# Designing a minibinder for a Drosophila acylphosphatase-like domain-containing protein

Target sequence: MSLRYELSEPIAVYRVSYKLFLPDVKALMPRAAQKANELNVRGYMTYTQCGYAVSGELEGTQEKLEQMMSWLQQETPKGSELPQFGQYQLQLKPGYDDFFCC

Starting binder: GDEEIELLEELLERMEAIDIDDEDKFNRVGARFMQEVRRSKKLSKSTKKEIAKTMSDMMRAPPKKGKKANVRERLRYIKKIRKLL

The two are predicted to dock like this:
């Protein structure tokens, strides 16, 4: 019986899409990348064509995704439209290596 | 040819073909392209940085009037990226 076996096998990786509505999306991107990397959350953030929003995907364990989504909600200014988050989608393996902005 | 470069070219072709109105699909394929750029062992760090800047410029560009103008602008950025490969 091996504790390493239990740590390496049961961890589920999820992916969640999102859209955020911000007046200053440029200031958010480097902070989001730093936070995601601190949490080991993978994915991407990119501009939408409306200019008011960014969108992307988050990938990680459910616990880390909850922390990242909470952080993103806290970064949304008061009076802005609420963030939109999609459903958790279970992944067979990670699709992203890190979190990046484009 | 090199499998890495062939994949990068294929992803650029997919980006060119995505309906100009399907922003979500374009962003997903673009993110996949950038991940493969970042993974590449053949591209120099300088080249990767230049590709990332060009991608960022494309994604940040304000929309033009009309679909044809926006398709033309997309193709212009992708052409710049293709020359860096």
């Amino acid at each position: 019986m091996s504790l390493r076996y239990e740590l390496s096998e049961p961890i589920a990786v999820y992916r969640v899409s999102y859209k955020l509505f911000l007046p200053d999306v440029k200031a958010l991107m480097p902070r989001a990348a730093q936070k995601a990397n601190e949490l080991n959350v993978r994915g991407y953030m990119t501009y939408t064509q409306c200019g008011y929003a960014v969108s992307g995907e988050l990938e990680g364990t459910q616990e880390k995704l909850e922390q990242m989504m909470s952080w993103l909600q806290q970064e949304t200014p008061k009076g802005s439209e609420l963030p939109q988050f999609g459903q958790y989608q279970l992944q067979l393996k990670p699709g992203y290596d890190d979190f990046f902005c484009c | 040819g090199d499998e890495e470069i062939e994949l990068l070219e294929e992803l650029l072709e997919r980006m060119e073909a995505i309906d100009i109105d399907d922003e979500d699909k374009f962003n997903r394929v673009g993110a996949r392209f950038m991940q493969e750029v970042r993974r590449s062992k053949k591209l120099s760090k300088s080249t990767k940085k230049e590709i990332a800047k060009t991608m960022s410029d494309m994604m940040r560009a304000p929309p033009k009037k009309g679909k044809k103008a926006n398709v033309r602008e997309r193709l212009r950025y992708i052409k710049k990226i293709r020359k860096l490969l």

All structures and effects described here come from computational prediction rather than measurement, so real binding may differ.

## The binder's helices and the target's strands

Design 1. The starting binder is the first reference. Its S56, in helix 3, only grazes target C102. Does S56->P raise, lower or preserve binding?

Prediction: Preserves it, and the reference is unchanged. P56 rests against C102, while binder R60 gains a hydrogen bond to target Y47 and eases away from the like charge of target K26. Proline tends to strain a helix, which may offset these gains.

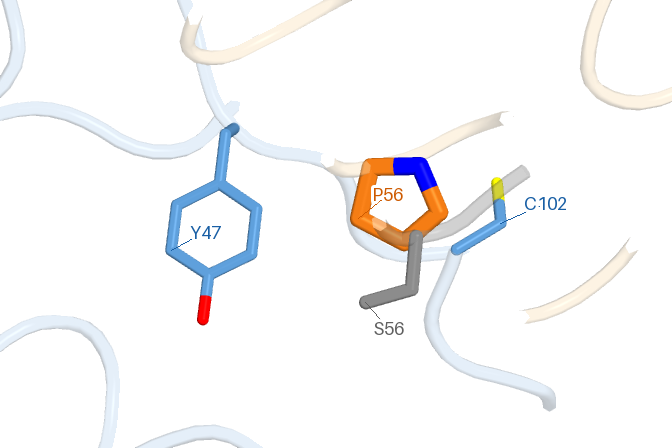
Close-up of S56->P near target Y47 and C102, with the old side chain in gray, the new one in orange and target residues in blue. The close-ups each come from a single predicted structure, whose polar contacts are dashed; the discussion ignores those that don't recur across predictions.

Design 2. Binder G30, in helix 2, has no lasting contact with the target. What is your best estimate: does G30->M strengthen, weaken or preserve binding?

Prediction: Strengthens, by this estimate, and this design becomes the reference. M30 lies against target T46 and C102. Binder S56 also settles onto C102, while binder N27 leaves T46. The long, nonpolar methionine probably fills space that glycine leaves empty, and it also suits a helix better.

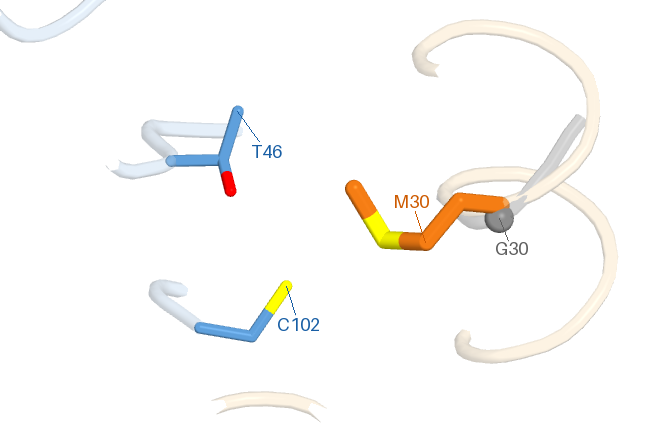
G30->M beside target T46 and C102.

Design 3. Binder N70, in helix 4, makes no consistent contact with the target. Does N70->H damage binding?

Prediction: It doesn't; binding is stable, and N70 stays. H70 leans on target Q49 and forms a hydrogen bond with it. An exposed hydrogen bond may be worth little, since both partners could otherwise bond to water.

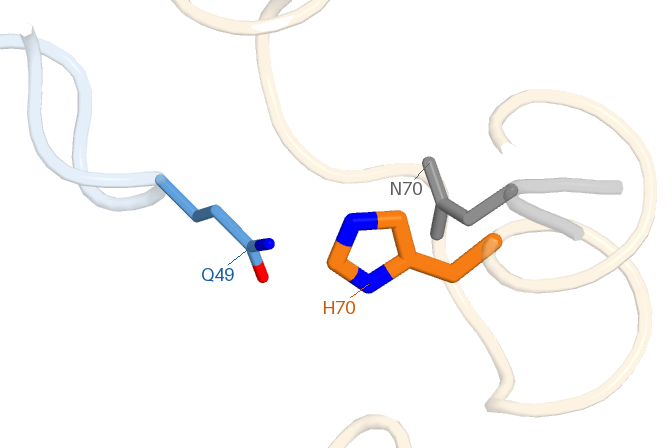
N70->H beside target Q49.

Design 4. Binder A31, in helix 2, sits against target Y44. Does A31->V raise, lower or preserve binding?

Prediction: Lowers it, so A31 stays. V31 touches both Y44 and Y96 of the target, but binder Q35 loses Y96 and binder S56 loses C102. The branched valine may be too bulky for this spot, nudging its neighbours off their partners.

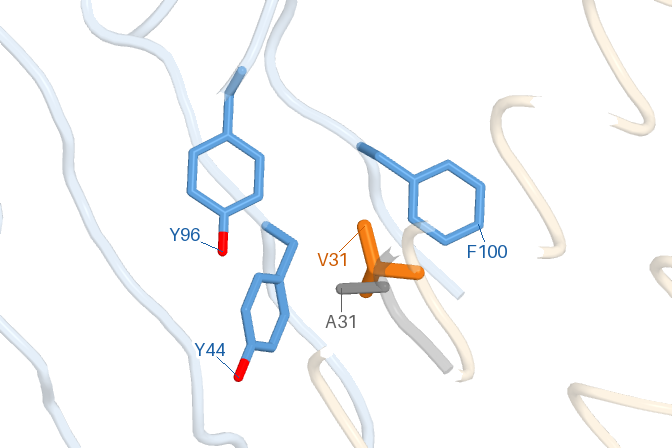
A31->V among target Y44, Y96 and F100.

Design 5. Consider the same alanine on target Y44. Would you estimate that A31->M strengthens, weakens or preserves binding?

Prediction: Weakens, by this estimate, and the alanine is kept. M31 reaches target Y44 and F100, and binder E23 picks up target T48, but binder M30 and S56 both come off C102. Since a branched and a flexible replacement both fare worse, the likely problem is size: a small residue here lets helix 2 lie close.

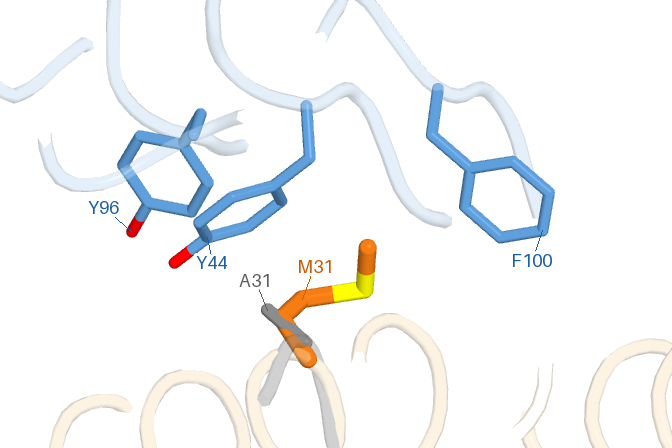
A31->M among target Y44, Y96 and F100.

## The N-terminus and the polar side chains

Design 6. G1, at the binder's N-terminus, has no regular contact with the target. Does G1->S damage binding?

Prediction: It doesn't; binding is stable, and the reference stands. S1 finds no partner either, presumably because this end of the chain lies away from the interface.

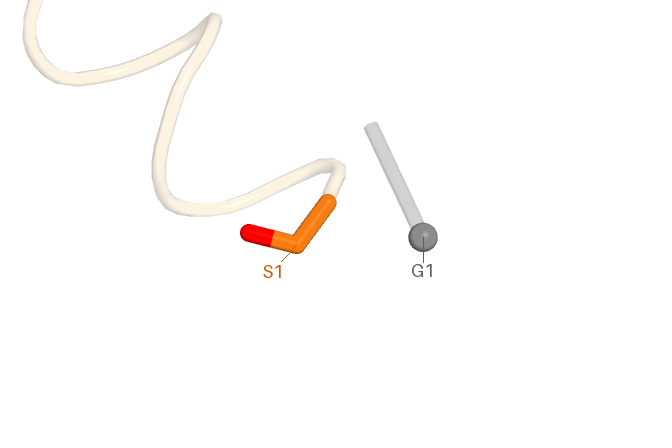
G1->S, with no target residue near enough to be drawn.

Design 7. Binder R60, in helix 3, rests on target Y47 and lies near the positively charged target K26. Does R60->K raise, lower or preserve binding?

Prediction: Preserves it, and R60 remains. K60 keeps the Y47 contact and, though still positive, is no longer close to K26. Either long side chain can apparently lie against the ring, and the repulsion seems to cost little.

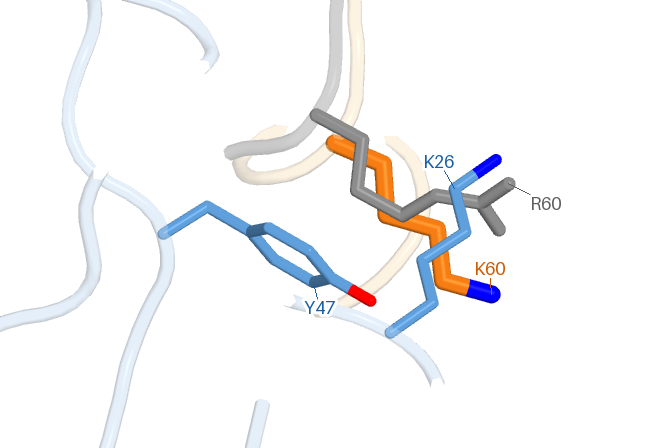
R60->K near target K26 and Y47.

Design 8. Binder R38, in helix 2, forms a salt bridge with target D98 and presses on target F100. By your best estimate, does R38->F strengthen, weaken or preserve binding?

Prediction: Preserves it, by this estimate, so the reference keeps R38. F38 gives up the salt bridge but stays on F100. Either the bridge contributes little or contact between the two rings makes up for it.

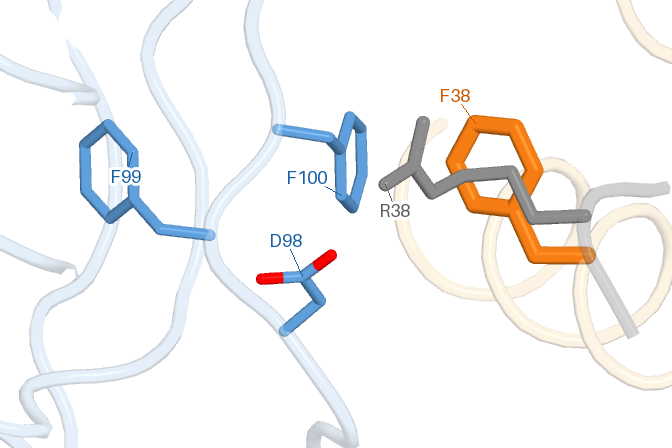
R38->F beside target D98, F99 and F100.

Design 9. In the reference, binder N27 of helix 2 touches target Y44 and forms a hydrogen bond with target S55. Does N27->R damage binding?

Prediction: It doesn't; binding is stable, and the replacement is not adopted. R27 keeps the bond to S55 and rests on target T46 instead of Y44. This looks like an even trade, with either polar side chain able to satisfy the serine.

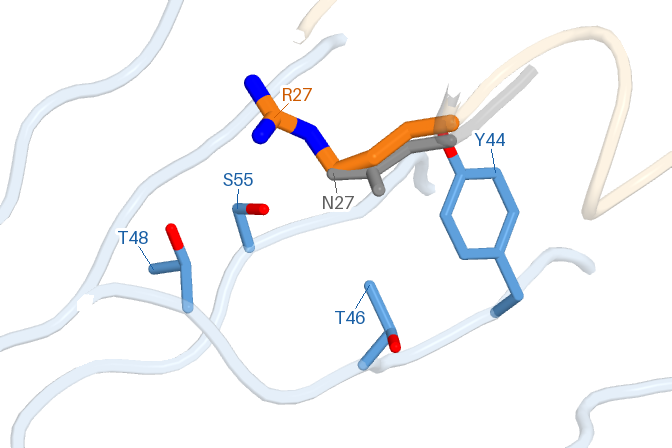
N27->R near target Y44, T46, T48 and S55.

## Helix 2 and the surroundings of helix 3

Design 10. Binder M30 lies against target T46 and C102. Does M30->S raise, lower or preserve binding?

Prediction: Lowers it, so M30 stays. S30 has no lasting hold on the target, and binder S56 loses C102. Binder E23, N27 and Q35 gain contacts with target T48, T46 and F100 respectively, but these apparently cannot replace the nonpolar bulk of methionine.

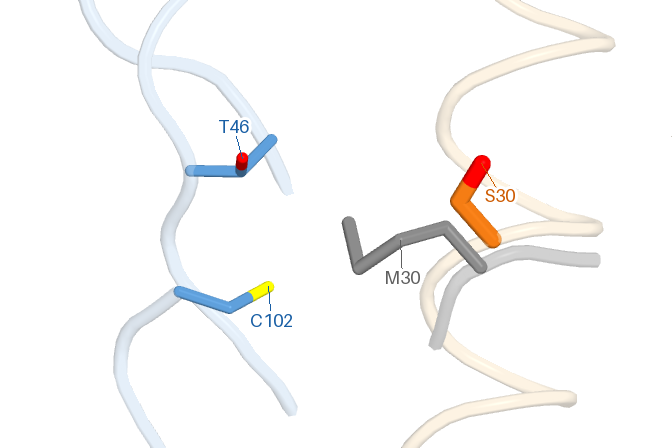
M30->S beside target T46 and C102.

Design 11. Binder P62, in the loop after helix 3, just brushes target C50. Would you estimate that P62->V strengthens, weakens or preserves binding?

Prediction: Strengthens, by this estimate, and this design becomes the reference, carrying M30 and V62. V62 also only brushes C50, so its own contacts do not explain the gain. Binder M59 now meets target Y47, which suggests that removing the rigid proline may let the end of helix 3 settle differently.

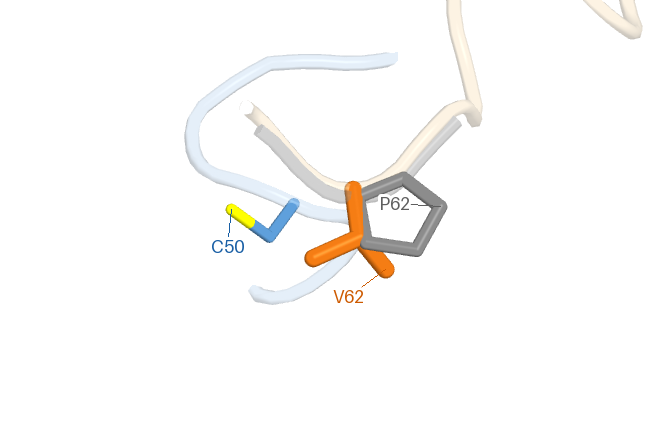
P62->V near target C50.

Design 12. Binder R39, in helix 2, lies along target D97 and forms a salt bridge with it. Does R39->A damage binding?

Prediction: It does; binding suffers, and R39 is retained. A39 scarcely reaches D97. Farther away, binder M59 loses Y47 and binder R60 moves off K26. The likely cost is losing both the charge pairing and the long side chain's contact with D97, though alanine cannot separate the two.

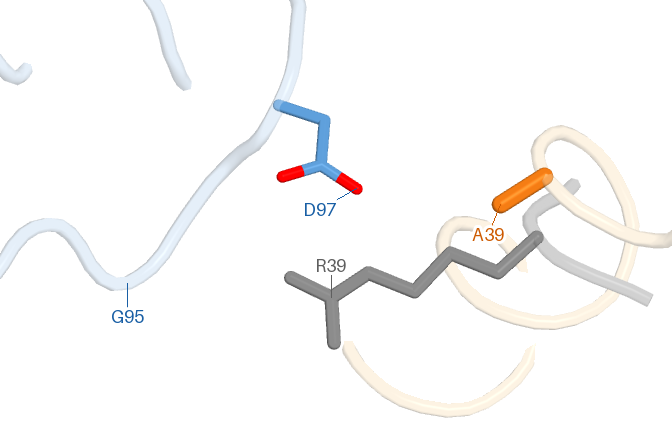
R39->A near target G95 and D97.

Design 13. Binder R60 again rests on target Y47, close to target K26. Does R60->Q raise, lower or preserve binding?

Prediction: Preserves it, and the reference is unchanged. The neutral Q60 removes the repulsion and still lies on Y47. Arginine, lysine and glutamine all make that contact and fare alike, so charge appears to matter little here.

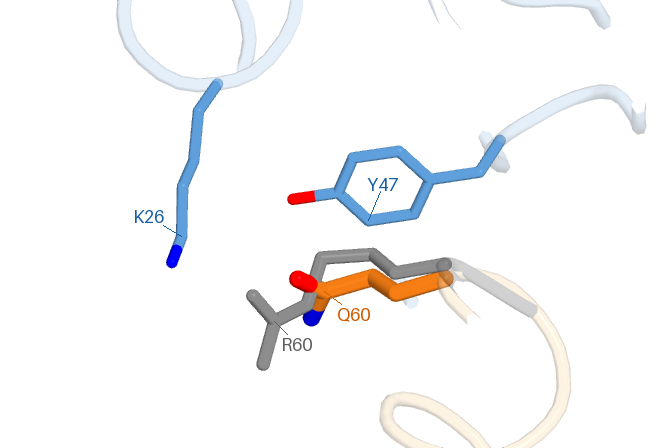
R60->Q near target K26 and Y47.

## Around target Q49, F100 and C102

Design 14. Binder N70, in helix 4, still has no consistent partner on the target. What is your best estimate: does N70->F strengthen, weaken or preserve binding?

Prediction: Strengthens, by this estimate, and F70 joins M30 and V62 in the new reference. F70 lies against target Q49, and binder M30 extends its contacts to target Y44. Histidine also reaches Q49 but brings no gain, so a larger, less polar ring may cover this glutamine better. The two are tested on different references, however, which limits the comparison.

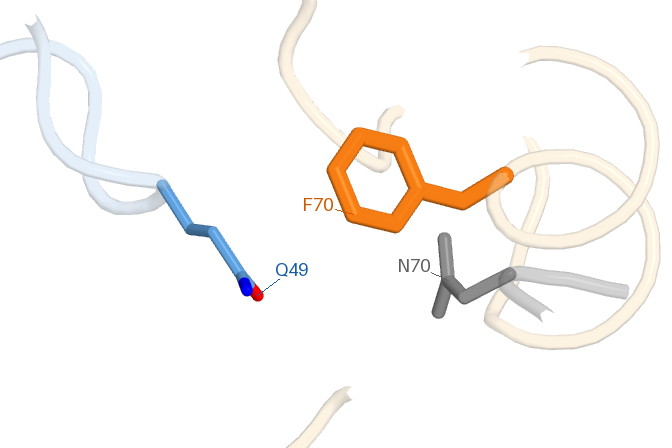
N70->F beside target Q49.

Design 15. In the current reference, binder M59 of helix 3 sits against target C102. Does M59->W damage binding?

Prediction: It does; binding suffers greatly, and M59 stays. W59 leaves C102 for target Y47 and Q49, while binder P63 loses Q49 and binder M30 loses Y44. The large, rigid indole probably cannot fit where methionine does, and disturbs its neighbours by lodging elsewhere.

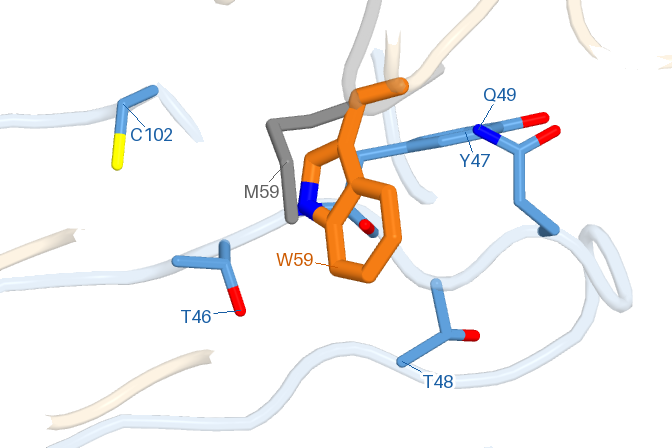
M59->W among target T46, Y47, T48, Q49 and C102.

Design 16. Binder R38 still pairs with target D98 and rests on target F100. Does R38->Y raise, lower or preserve binding?

Prediction: Preserves it, so R38 remains. Y38 keeps F100 without the salt bridge. Binder M34 gains C102, and binder R39 no longer lies snugly along D97. As with phenylalanine, a large side chain covering F100 seems to be enough.

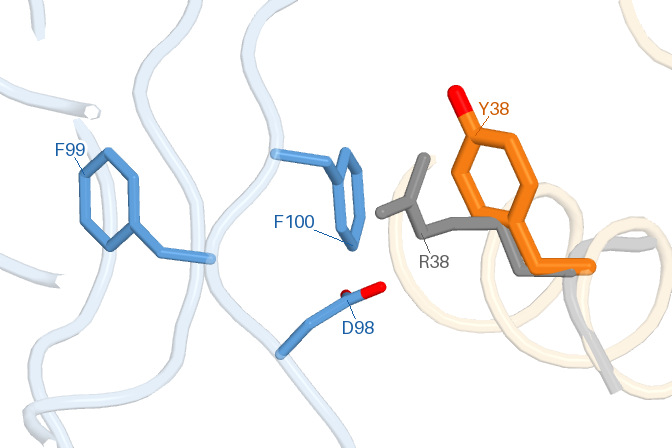
R38->Y beside target D98, F99 and F100.

Design 17. Binder M30 now touches target Y44, T46 and C102. Would you estimate that M30->A strengthens, weakens or preserves binding?

Prediction: Weakens greatly, by this estimate, and M30 is kept. A30 holds none of the three, and binder S56 loses C102, although binder N27 and M59 move onto T46. Alanine is nonpolar and favors helices, so the shortcoming it shares with glycine and serine is most likely a lack of reach.

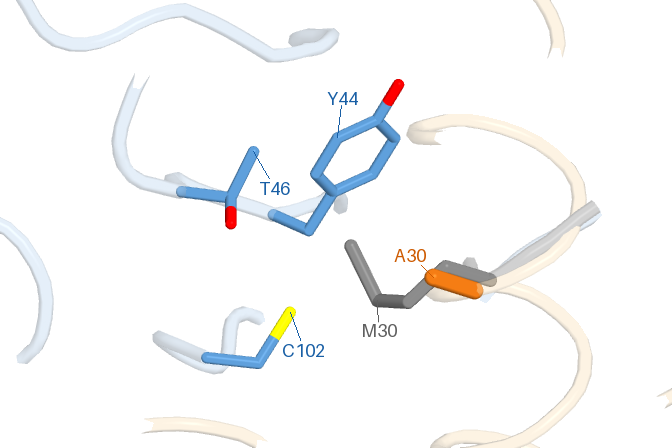
M30->A near target Y44, T46 and C102.

## The whole interface

The best design overall is design 14, which carries G30->M/P62->V/N70->F. It is predicted to bind far better than the starting binder, and its interface is modelled with confidence.

Final binder: GDEEIELLEELLERMEAIDIDDEDKFNRVMARFMQEVRRSKKLSKSTKKEIAKTMSDMMRAVPKKGKKAFVRERLRYIKKIRKLL

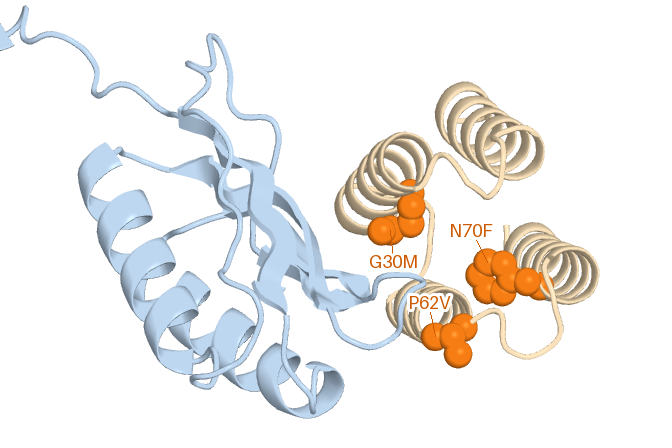
The whole final complex, with the target in pale blue, the binder in pale orange and the side chains that differ from the start as orange spheres.

The predictions favor a binder that covers the target's strand residues Y44, T46, F100 and C102 with well-fitted nonpolar side chains. Binder position 30 needs a long one, such as methionine, to span Y44, T46 and C102, while position 31 does best with a small alanine against Y44. Binder M34 covers F100, and binder M55, S56 and M59 gather around C102, with methionine much preferred to tryptophan at 59.

At the target's acidic loop, the predictions favor keeping binder R39 paired with D97, next to binder Q35 on Y96 and D97. Binder I20, E23, P63 and F70 surround target Q49, with phenylalanine the best residue tried at 70. Valine is preferred to proline at 62, apparently for an indirect reason.

Other binder positions are more forgiving in these models. Position 38 covers target F100 with arginine or an aromatic ring, position 60 meets target Y47 with arginine, lysine or glutamine, and position 27 bonds to target S55 with asparagine or arginine. The changes the predictions disfavor are shrinking 30 or 39 and enlarging 31 or 59, where the new contacts come at the expense of existing ones.